# Side-chain swaps in a nanobody against a ferritin/DPS domain-containing protein

The target is a ferritin/DPS domain-containing protein from unclassified Caudoviricetes.

Target sequence: MGNYSTAYYSAVALANDMKHVHTHAKGTLFDNIHNICNEYYEKANEEADTLAELAIEKEEAIMNPSYLLDGLDYKPTNYSRYSFELAMHTVMDCIEKYLVVLANLRNKTDDPSVQSLLDDMMRYWNKEKDYKIKARLADSDWE

Starting nanobody, numbered sequentially along the chain: QVQLQESGGGLVQPGGSLRLSCAASGTTVSEHAMGWYRQAPGKERELVASITSSGYTYYAESVEGRFTISRDNVKNTLYLQMNSLKPEDTAMYYCRDFFYDSWGQGTQVTVSS

This is the structural model for those sequences.
């Protein structure tokens, strides 16, 4: 599996995980979980499209991700419900896994336009993980 | 039925160290995100440190660099290593499993001369 294809599948996996948390939100902060995860779902799908186009441009084969997601060495989130703190920890974990894949691709490409694009992607998710998610965890209610 | 039991608290001088333990039953410490909270007298509980199922960690700003969260899957135990303790760290410390929303009974940490 090529490096661009791997990043594409990782973005699809992130989108699927965000959708799952989005549809299984529970508790007092339901709307917050729902909206946050929907934003991340849409962003991940946008980046998946971009990464798929890059993979095609680099002549890497792409399979239908629904077929490959069953075979990925990656455990998707699958809890039956997500309260706010569980959702935020799950989101942080999912974002980190995606960032590792983007960083690996960044290290293996010499194309400055691709490097710039990947830097923009990584900057967005690092800000979400290191600033916004952490702020939400610091200010969370116990009940 | 999930049970969490904290231990390892006590009285320590400023600058000292303590290691808190949270023994779990009815859940596996690596299966879900887990965390340590503390509550000082007259204050609300605050999240001090947490660890995701994949091992990624969060620390409150007030303890970053001094506290380390970890777990031992064989002993099914969550730990909080607390170094360079300050009087401000005096509180009851609680272990929490974020999926079951289970809490332990707490262990007292007192940092005093």
């Amino acid at each position: 599996m090529g490096n661009y294809s791997t990043a594409y599948y990782s973005a699809v996996a992130l989108a699927n995980d965000m959708k799952h948390v989005h549809t299984h939100a529970k508790g007092t902060l339901f709307d917050n979980i729902h909206n946050i995860c929907n934003e991340y779902y849409e962003k991940a799908n946008e980046e998946a499209d971009t990464l798929a186009e890059l993979a095609i441009e680099k002549e890497e084969a792409i399979m239908n991700p629904s077929y490959l997601l069953d075979g990925l060495d990656y455990k998707p989130t699958n809890y039956s419900r997500y309260s706010f703190e569980l959702a935020m920890h799950t989101v942080m974990d999912c974002i980190e896994k995606y960032l590792v894949v983007l960083a690996n691709l960044r290290n293996k490409t010499d194309d400055p336009s691709v490097q710039s694009l990947l830097d923009d992607m990584m900057r967005y998710w690092n800000k979400e993980k290191d600033y916004k998610i952490k702020a939400r965890l610091a200010d969370s209610d116990w009940e | 039925q999930v049970q969490l039991q904290e231990s390892g608290g006590g009285l320590v001088q400023p600058g000292g160290s303590l290691r808190l333990s949270c023994a779990a039953s009815g859940t596996t410490v690596s299966e879900h995100a887990m965390g340590w909270y503390r509550q000082a007298p007259g204050k609300e509980r605050e999240l001090v440190a947490s660890i995701t199922s994949s091992g990624y960690t969060y620390y409150a700003e007030s303890v970053e660099g001094r506290f380390t969260i970890s777990r031992d899957n064989v002993k099914n135990t969550l730990y909080l290593q607390m170094n360079s303790l300050k009087p401000e760290d005096t509180a009851m410390y609680y272990c929490r499993d974020f999926f079951y929303d289970s809490w332990g009974q707490g262990t007292q940490v007192t940092v005093s001369s």

All structures and binding effects described here are computed predictions rather than measurements.

## Tyrosine in place of Phe99

The Tyr99 design is predicted to bind more strongly than the starting nanobody. This CDR3 ring still rests against target Tyr79 and Leu86, and adds packing and a backbone hydrogen bond with target Arg81. Binder His32 also gains a hydrogen bond to target Tyr79. A ring with a polar tip apparently suits this partly polar patch, and the design becomes the baseline.

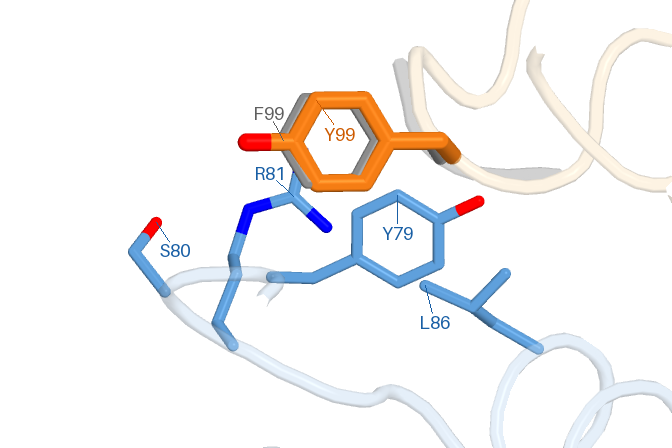
Tyrosine (new, orange) in place of Phe99 (old, gray), with target Tyr79, Arg81 and Leu86 in blue. Each close-up shows one of several predicted models, with close polar atoms joined by dashes; some don't hold up in repeat predictions, and the text doesn't count them.

## Tyrosine in place of Asp101

With Tyr101 on the binder, predicted binding is down from the baseline. The CDR3 aspartate has no lasting partner, whereas tyrosine reaches target Ser83. Binder Ser53 gains a hydrogen bond to target Asp93, but binder His32 loses its bond to target Tyr79, which may outweigh the gains.

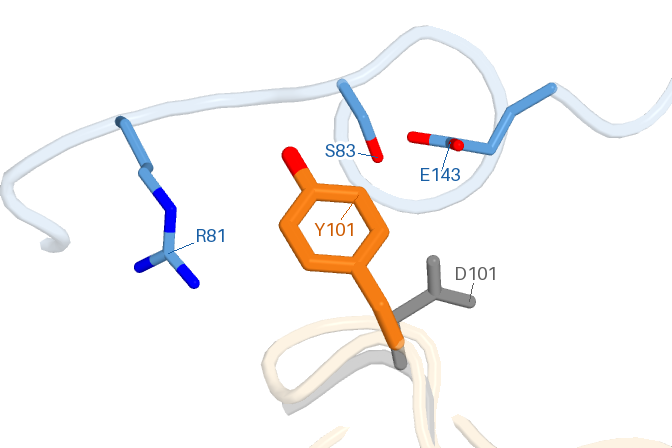
Tyrosine in place of Asp101, with target Arg81, Ser83 and Glu143.

## Histidine in place of Thr52, serine in place of Tyr99, arginine in place of Asp101

If these swaps were made, binding would be expected to suffer severely. In the baseline, Thr52 in CDR2 touches target His89 and hydrogen-bonds to target Asp93. Histidine may be too bulky there, while serine removes the binder's ring at 99. The design has no reliable placement on the target, and the swaps' effects cannot be separated.

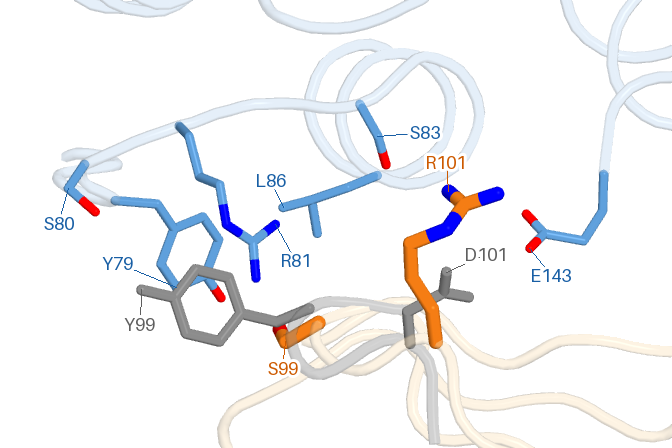
Serine in place of Tyr99 and arginine in place of Asp101, overlaid on the baseline pose near target Tyr79, Ser83 and Leu86.

## Tryptophan in place of Tyr56, threonine in place of Tyr99, asparagine in place of Asp101

This form of the binder is predicted to grip far less tightly than the baseline. It enlarges the CDR2 ring lying against target Asp93 and Glu96, and again removes the ring at binder position 99. Either could hurt, but the modelled complex is uncertain and no swap is isolated.

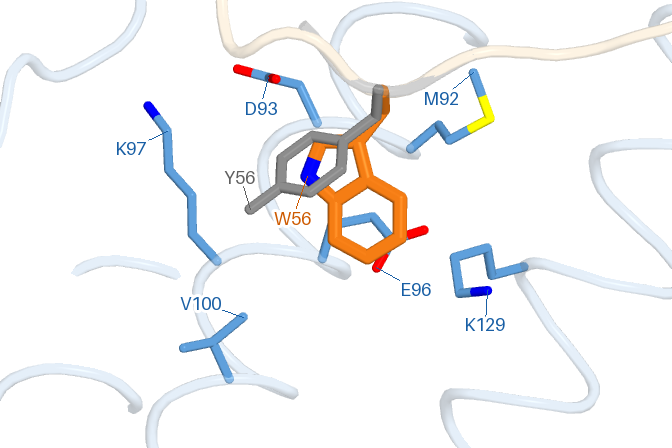
Tryptophan in place of Tyr56, overlaid on the baseline pose near target Asp93, Glu96 and Lys97.

## Tryptophan in place of Phe98

Where this swap is made, computed affinity falls steeply. Binder Phe98, in CDR3, nestles against Glu85, Leu86 and His89 on a target helix. No dependable bound arrangement emerges with tryptophan, whose larger ring may not fit.

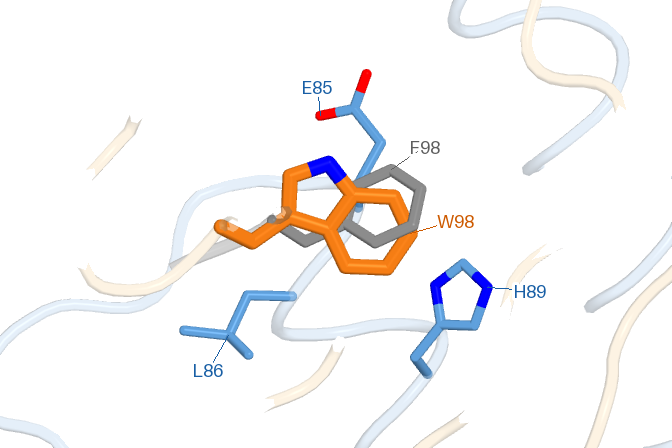
Tryptophan in place of Phe98, with target Glu85, Leu86 and His89.

## Tyrosine in place of Phe98

It seems from the prediction that the Tyr98 design binds far less strongly than the baseline. Only a hydroxyl is added, yet the binder's position becomes uncertain. The site beside target Leu86 and His89 may offer that group neither room nor a well-placed partner.

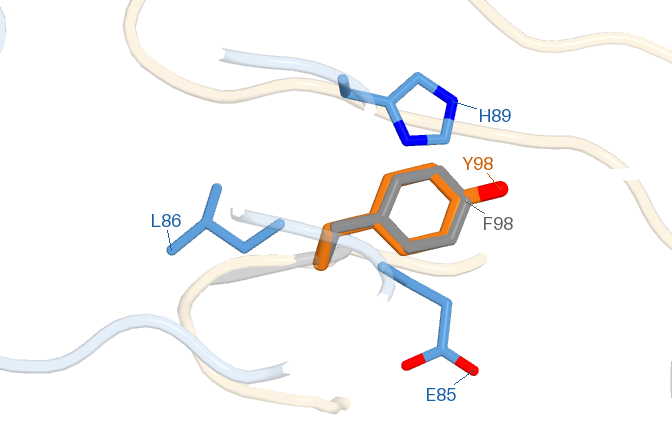
Tyrosine in place of Phe98, with target Glu85, Leu86 and His89.

## Alanine in place of Ser53, histidine in place of Arg96, serine in place of Phe98

With these swaps, predicted binding is sharply down. In the baseline, binder Ser53 and Arg96 only graze target Asp93 and Glu85, respectively. Losing the well-packed Phe98 ring is a plausible cause, but the new complex is too uncertain to interpret, and the other swaps may contribute.

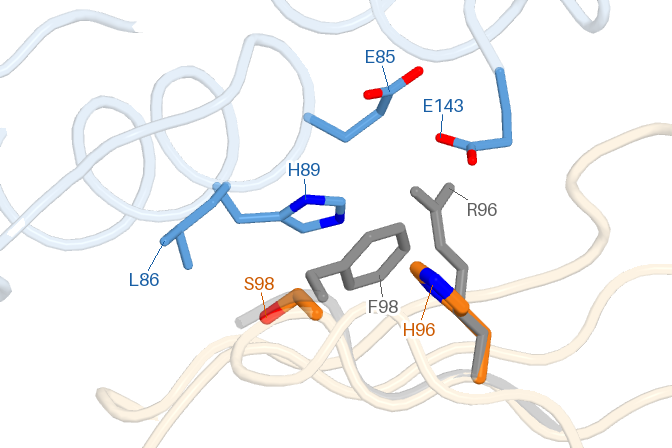
Serine in place of Phe98 and histidine in place of Arg96, overlaid on the baseline pose near target Glu85, His89 and Glu143.

## Threonine in place of Ser54

If this swap were made, binding would be expected to weaken. Ser54 in CDR2 hydrogen-bonds to target Asp93 and Lys97, and its backbone also bonds to that aspartate. Threonine touches and bonds to Asp93 but loses the backbone and lysine bonds, perhaps because its methyl group crowds the loop.

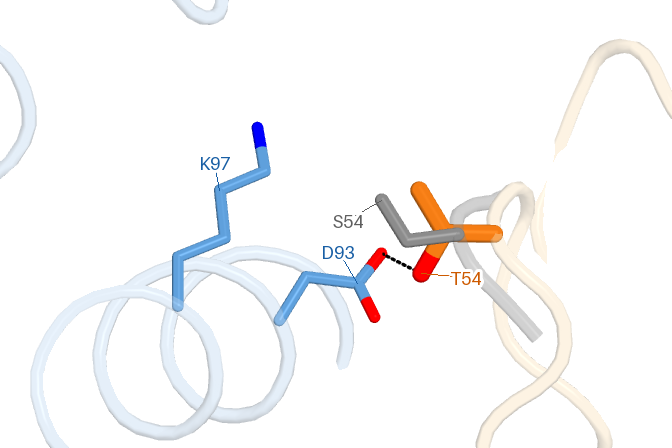
Threonine in place of Ser54, with target Asp93 and Lys97.

## Phenylalanine in place of Tyr56

The Phe56 form is predicted to grip the target more tightly, and becomes the baseline. The ring keeps its contacts with target Asp93 and Glu96 and now also lies against target Lys97, although binder Ser54 loses its hydrogen bond to that lysine. The carbon stretches of these charged side chains may favor a plain nonpolar ring.

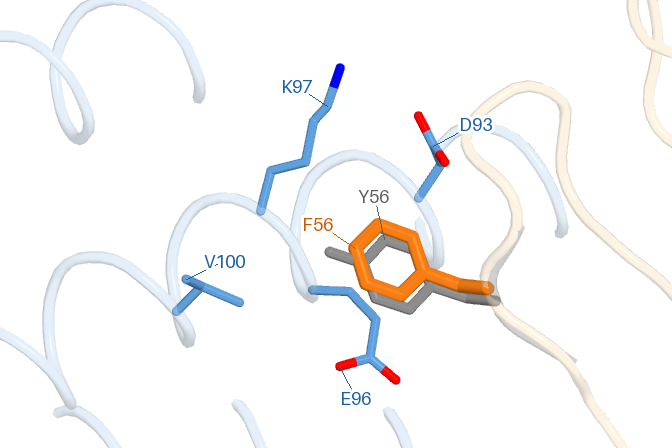
Phenylalanine in place of Tyr56, with target Asp93, Glu96, Lys97 and Val100.

## Arginine in place of Tyr58

Where arginine is introduced, modelled affinity drops far below the baseline. Tyr58 in CDR2 leans on target Met92, Lys134 and Leu137. A flexible positive side chain may be ill suited to hydrophobic residues and a lysine, though no trustworthy pose is available to confirm this.

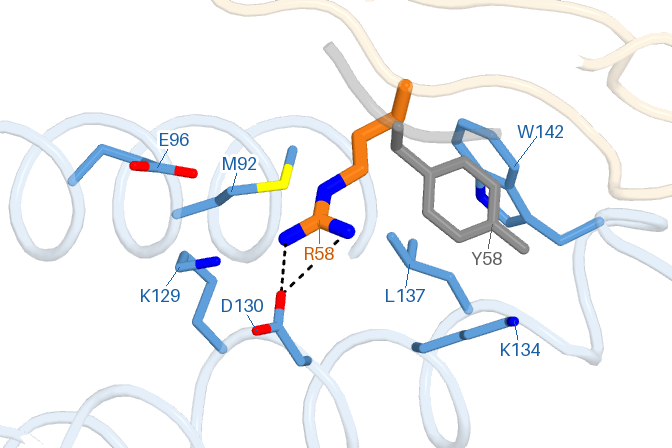
Arginine in place of Tyr58, with target Met92, Lys134 and Leu137.

## Aspartate in place of Tyr99

The Asp99 design seems, as modelled, to bind less strongly than the baseline. Aspartate touches and hydrogen-bonds to target Tyr79 but gives up target Leu86 and Arg81. Binder Glu31 and His32 also lose their hold on Tyr79, suggesting that the ring at 99 supports neighboring CDR1 contacts.

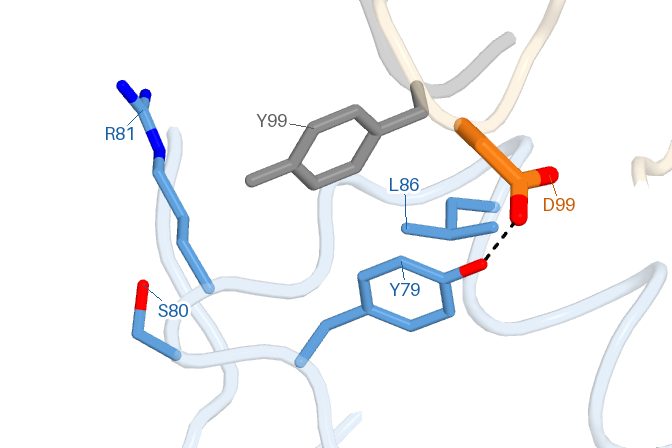
Aspartate in place of Tyr99, with target Tyr79, Arg81 and Leu86.

## Asparagine in place of Arg96

With Asn96 on the binder, computed binding is far down, and the design cannot be placed reliably. Arg96 in CDR3 only brushes target Glu85 and Glu143, so direct contacts do not explain so large a loss. Its positive charge may attract those glutamates from a distance.

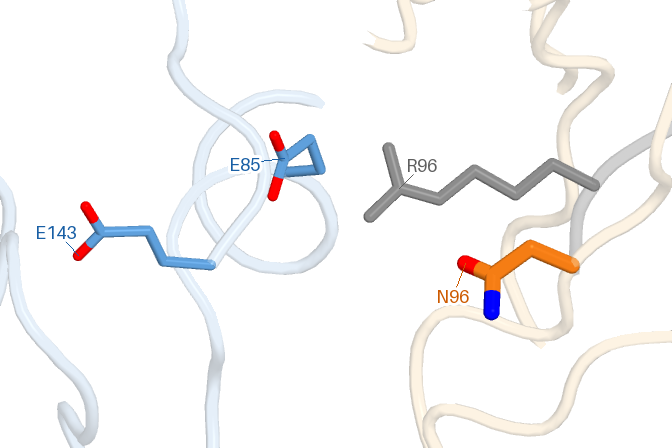
Asparagine in place of Arg96, with target Glu85 and Glu143.

## Asparagine in place of Thr52

If this swap were made, predicted binding would be badly compromised. Asparagine gives up threonine's hydrogen bond to target Asp93 and bonds to the backbone of target His89. The binder shifts: CDR3 gains hydrogen bonds to target Ser80 and Ser83, while CDR2 loses contacts with target Met92, Asp93 and Lys97. Threonine appears to keep CDR2 aligned on the helix.

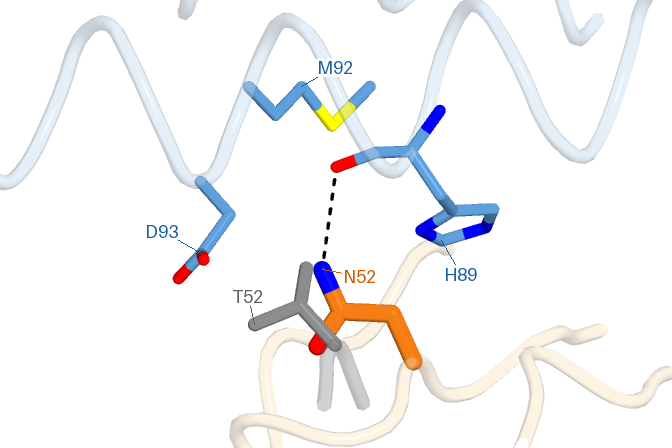
Asparagine in place of Thr52, with target His89, Met92 and Asp93.

## Glycine in place of Ala33, histidine in place of Tyr58, alanine in place of Asp101

This form is predicted to grip more tightly, and all three swaps enter the baseline. Binder His58 stays against target Met92 and trades packing on target Lys134 and Leu137 for packing and a hydrogen bond with target Glu96. Gly33 in CDR1 loses alanine's contact with target His89, and binder position 101 still has no regular partner.

Binder framework residues Tyr37, Arg45 and Leu47 gain hydrogen bonds to target Glu85, Ser140 and Ala138, respectively. Meanwhile, binder Ser50 releases target His89, and binder Glu31 loses its backbone bond to target Tyr79. Smaller side chains may let the framework settle closer, but no single swap can take the credit.

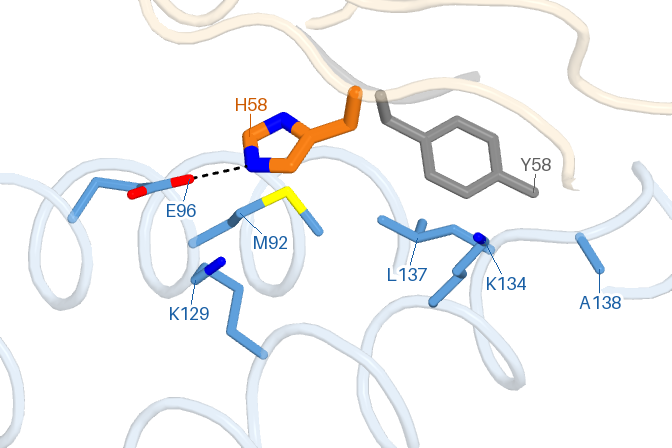
Histidine in place of Tyr58, with target Met92, Glu96, Lys134 and Leu137.

## Tyrosine in place of Ser54

Where this swap is made, predicted affinity plunges. Tyrosine still touches target Lys97 and reaches target Lys75, bonding to its backbone, but forfeits serine's bonds to target Asp93. Binder Arg45 loses its backbone bond with target Ser140, and binder Arg96 its salt bridge with target Glu143. As with threonine, extra bulk seems to spoil a close polar fit.

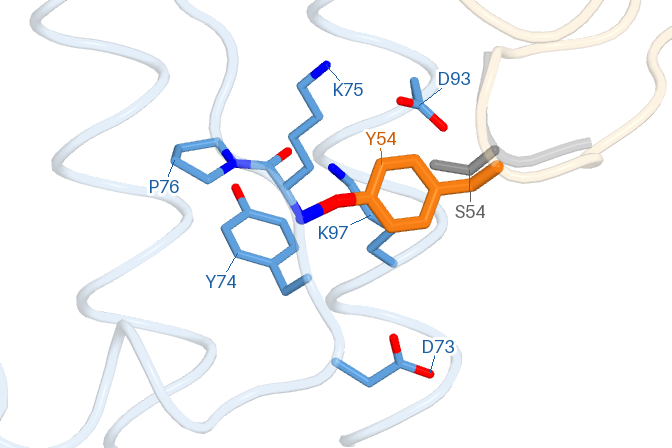
Tyrosine in place of Ser54, with target Lys75, Asp93 and Lys97.

## Serine in place of Tyr99

It seems from the prediction that the Ser99 design binds far less strongly than the baseline. Its bound position is unresolved, but serine is probably too short to replace the ring's packing against target Tyr79 and Leu86.

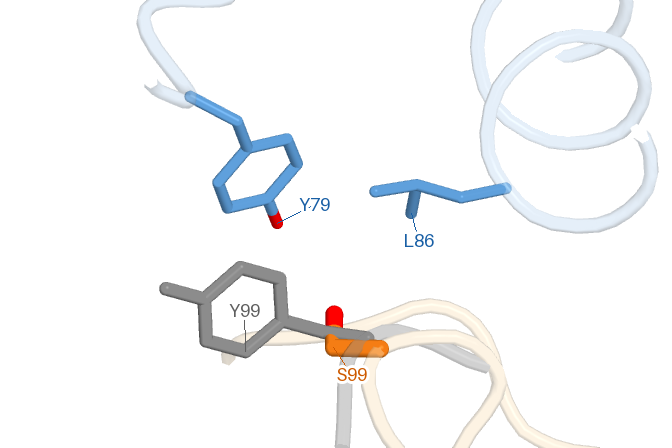
Serine in place of Tyr99, overlaid on the baseline pose near target Tyr79 and Leu86.

## What the predictions favor

The best design carries Gly33, Phe56, His58, Tyr99 and Ala101, and is predicted to bind far more strongly than the starting nanobody, with a confidently modelled interface.

Its sequence: QVQLQESGGGLVQPGGSLRLSCAASGTTVSEHGMGWYRQAPGKERELVASITSSGFTHYAESVEGRFTISRDNVKNTLYLQMNSLKPEDTAMYYCRDFYYASWGQGTQVTVSS

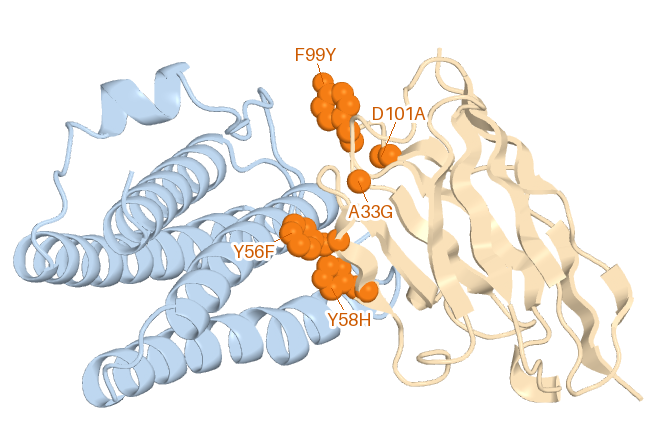
The final complex, with the target pale blue, the binder pale orange and side chains that differ from the start as orange spheres.

In CDR3, the predictions favor phenylalanine at 98 against target Glu85 and His89, tyrosine at 99 against target Tyr79 and Leu86, and arginine at 96, which in the best design forms salt bridges with target Glu85 and Glu143.

In CDR2, they favor the small hydroxyl-bearing Thr52 and Ser54, which join Ser53 around target Asp93, and a nonpolar ring at 56 over target Glu96, Lys97 and Val100. Binder His58 is supported only in combination with Gly33 and Ala101, a set that comes with added framework hydrogen bonds.

On the binder, the predictions argue against enlarging 52, 54 or 98, removing the ring at 99 or the charge at 96, and placing arginine at 58 or tyrosine at 101. Even a hydroxyl must be judged by its site: it is favored at 99, better omitted at 56 and strongly disfavored at 98.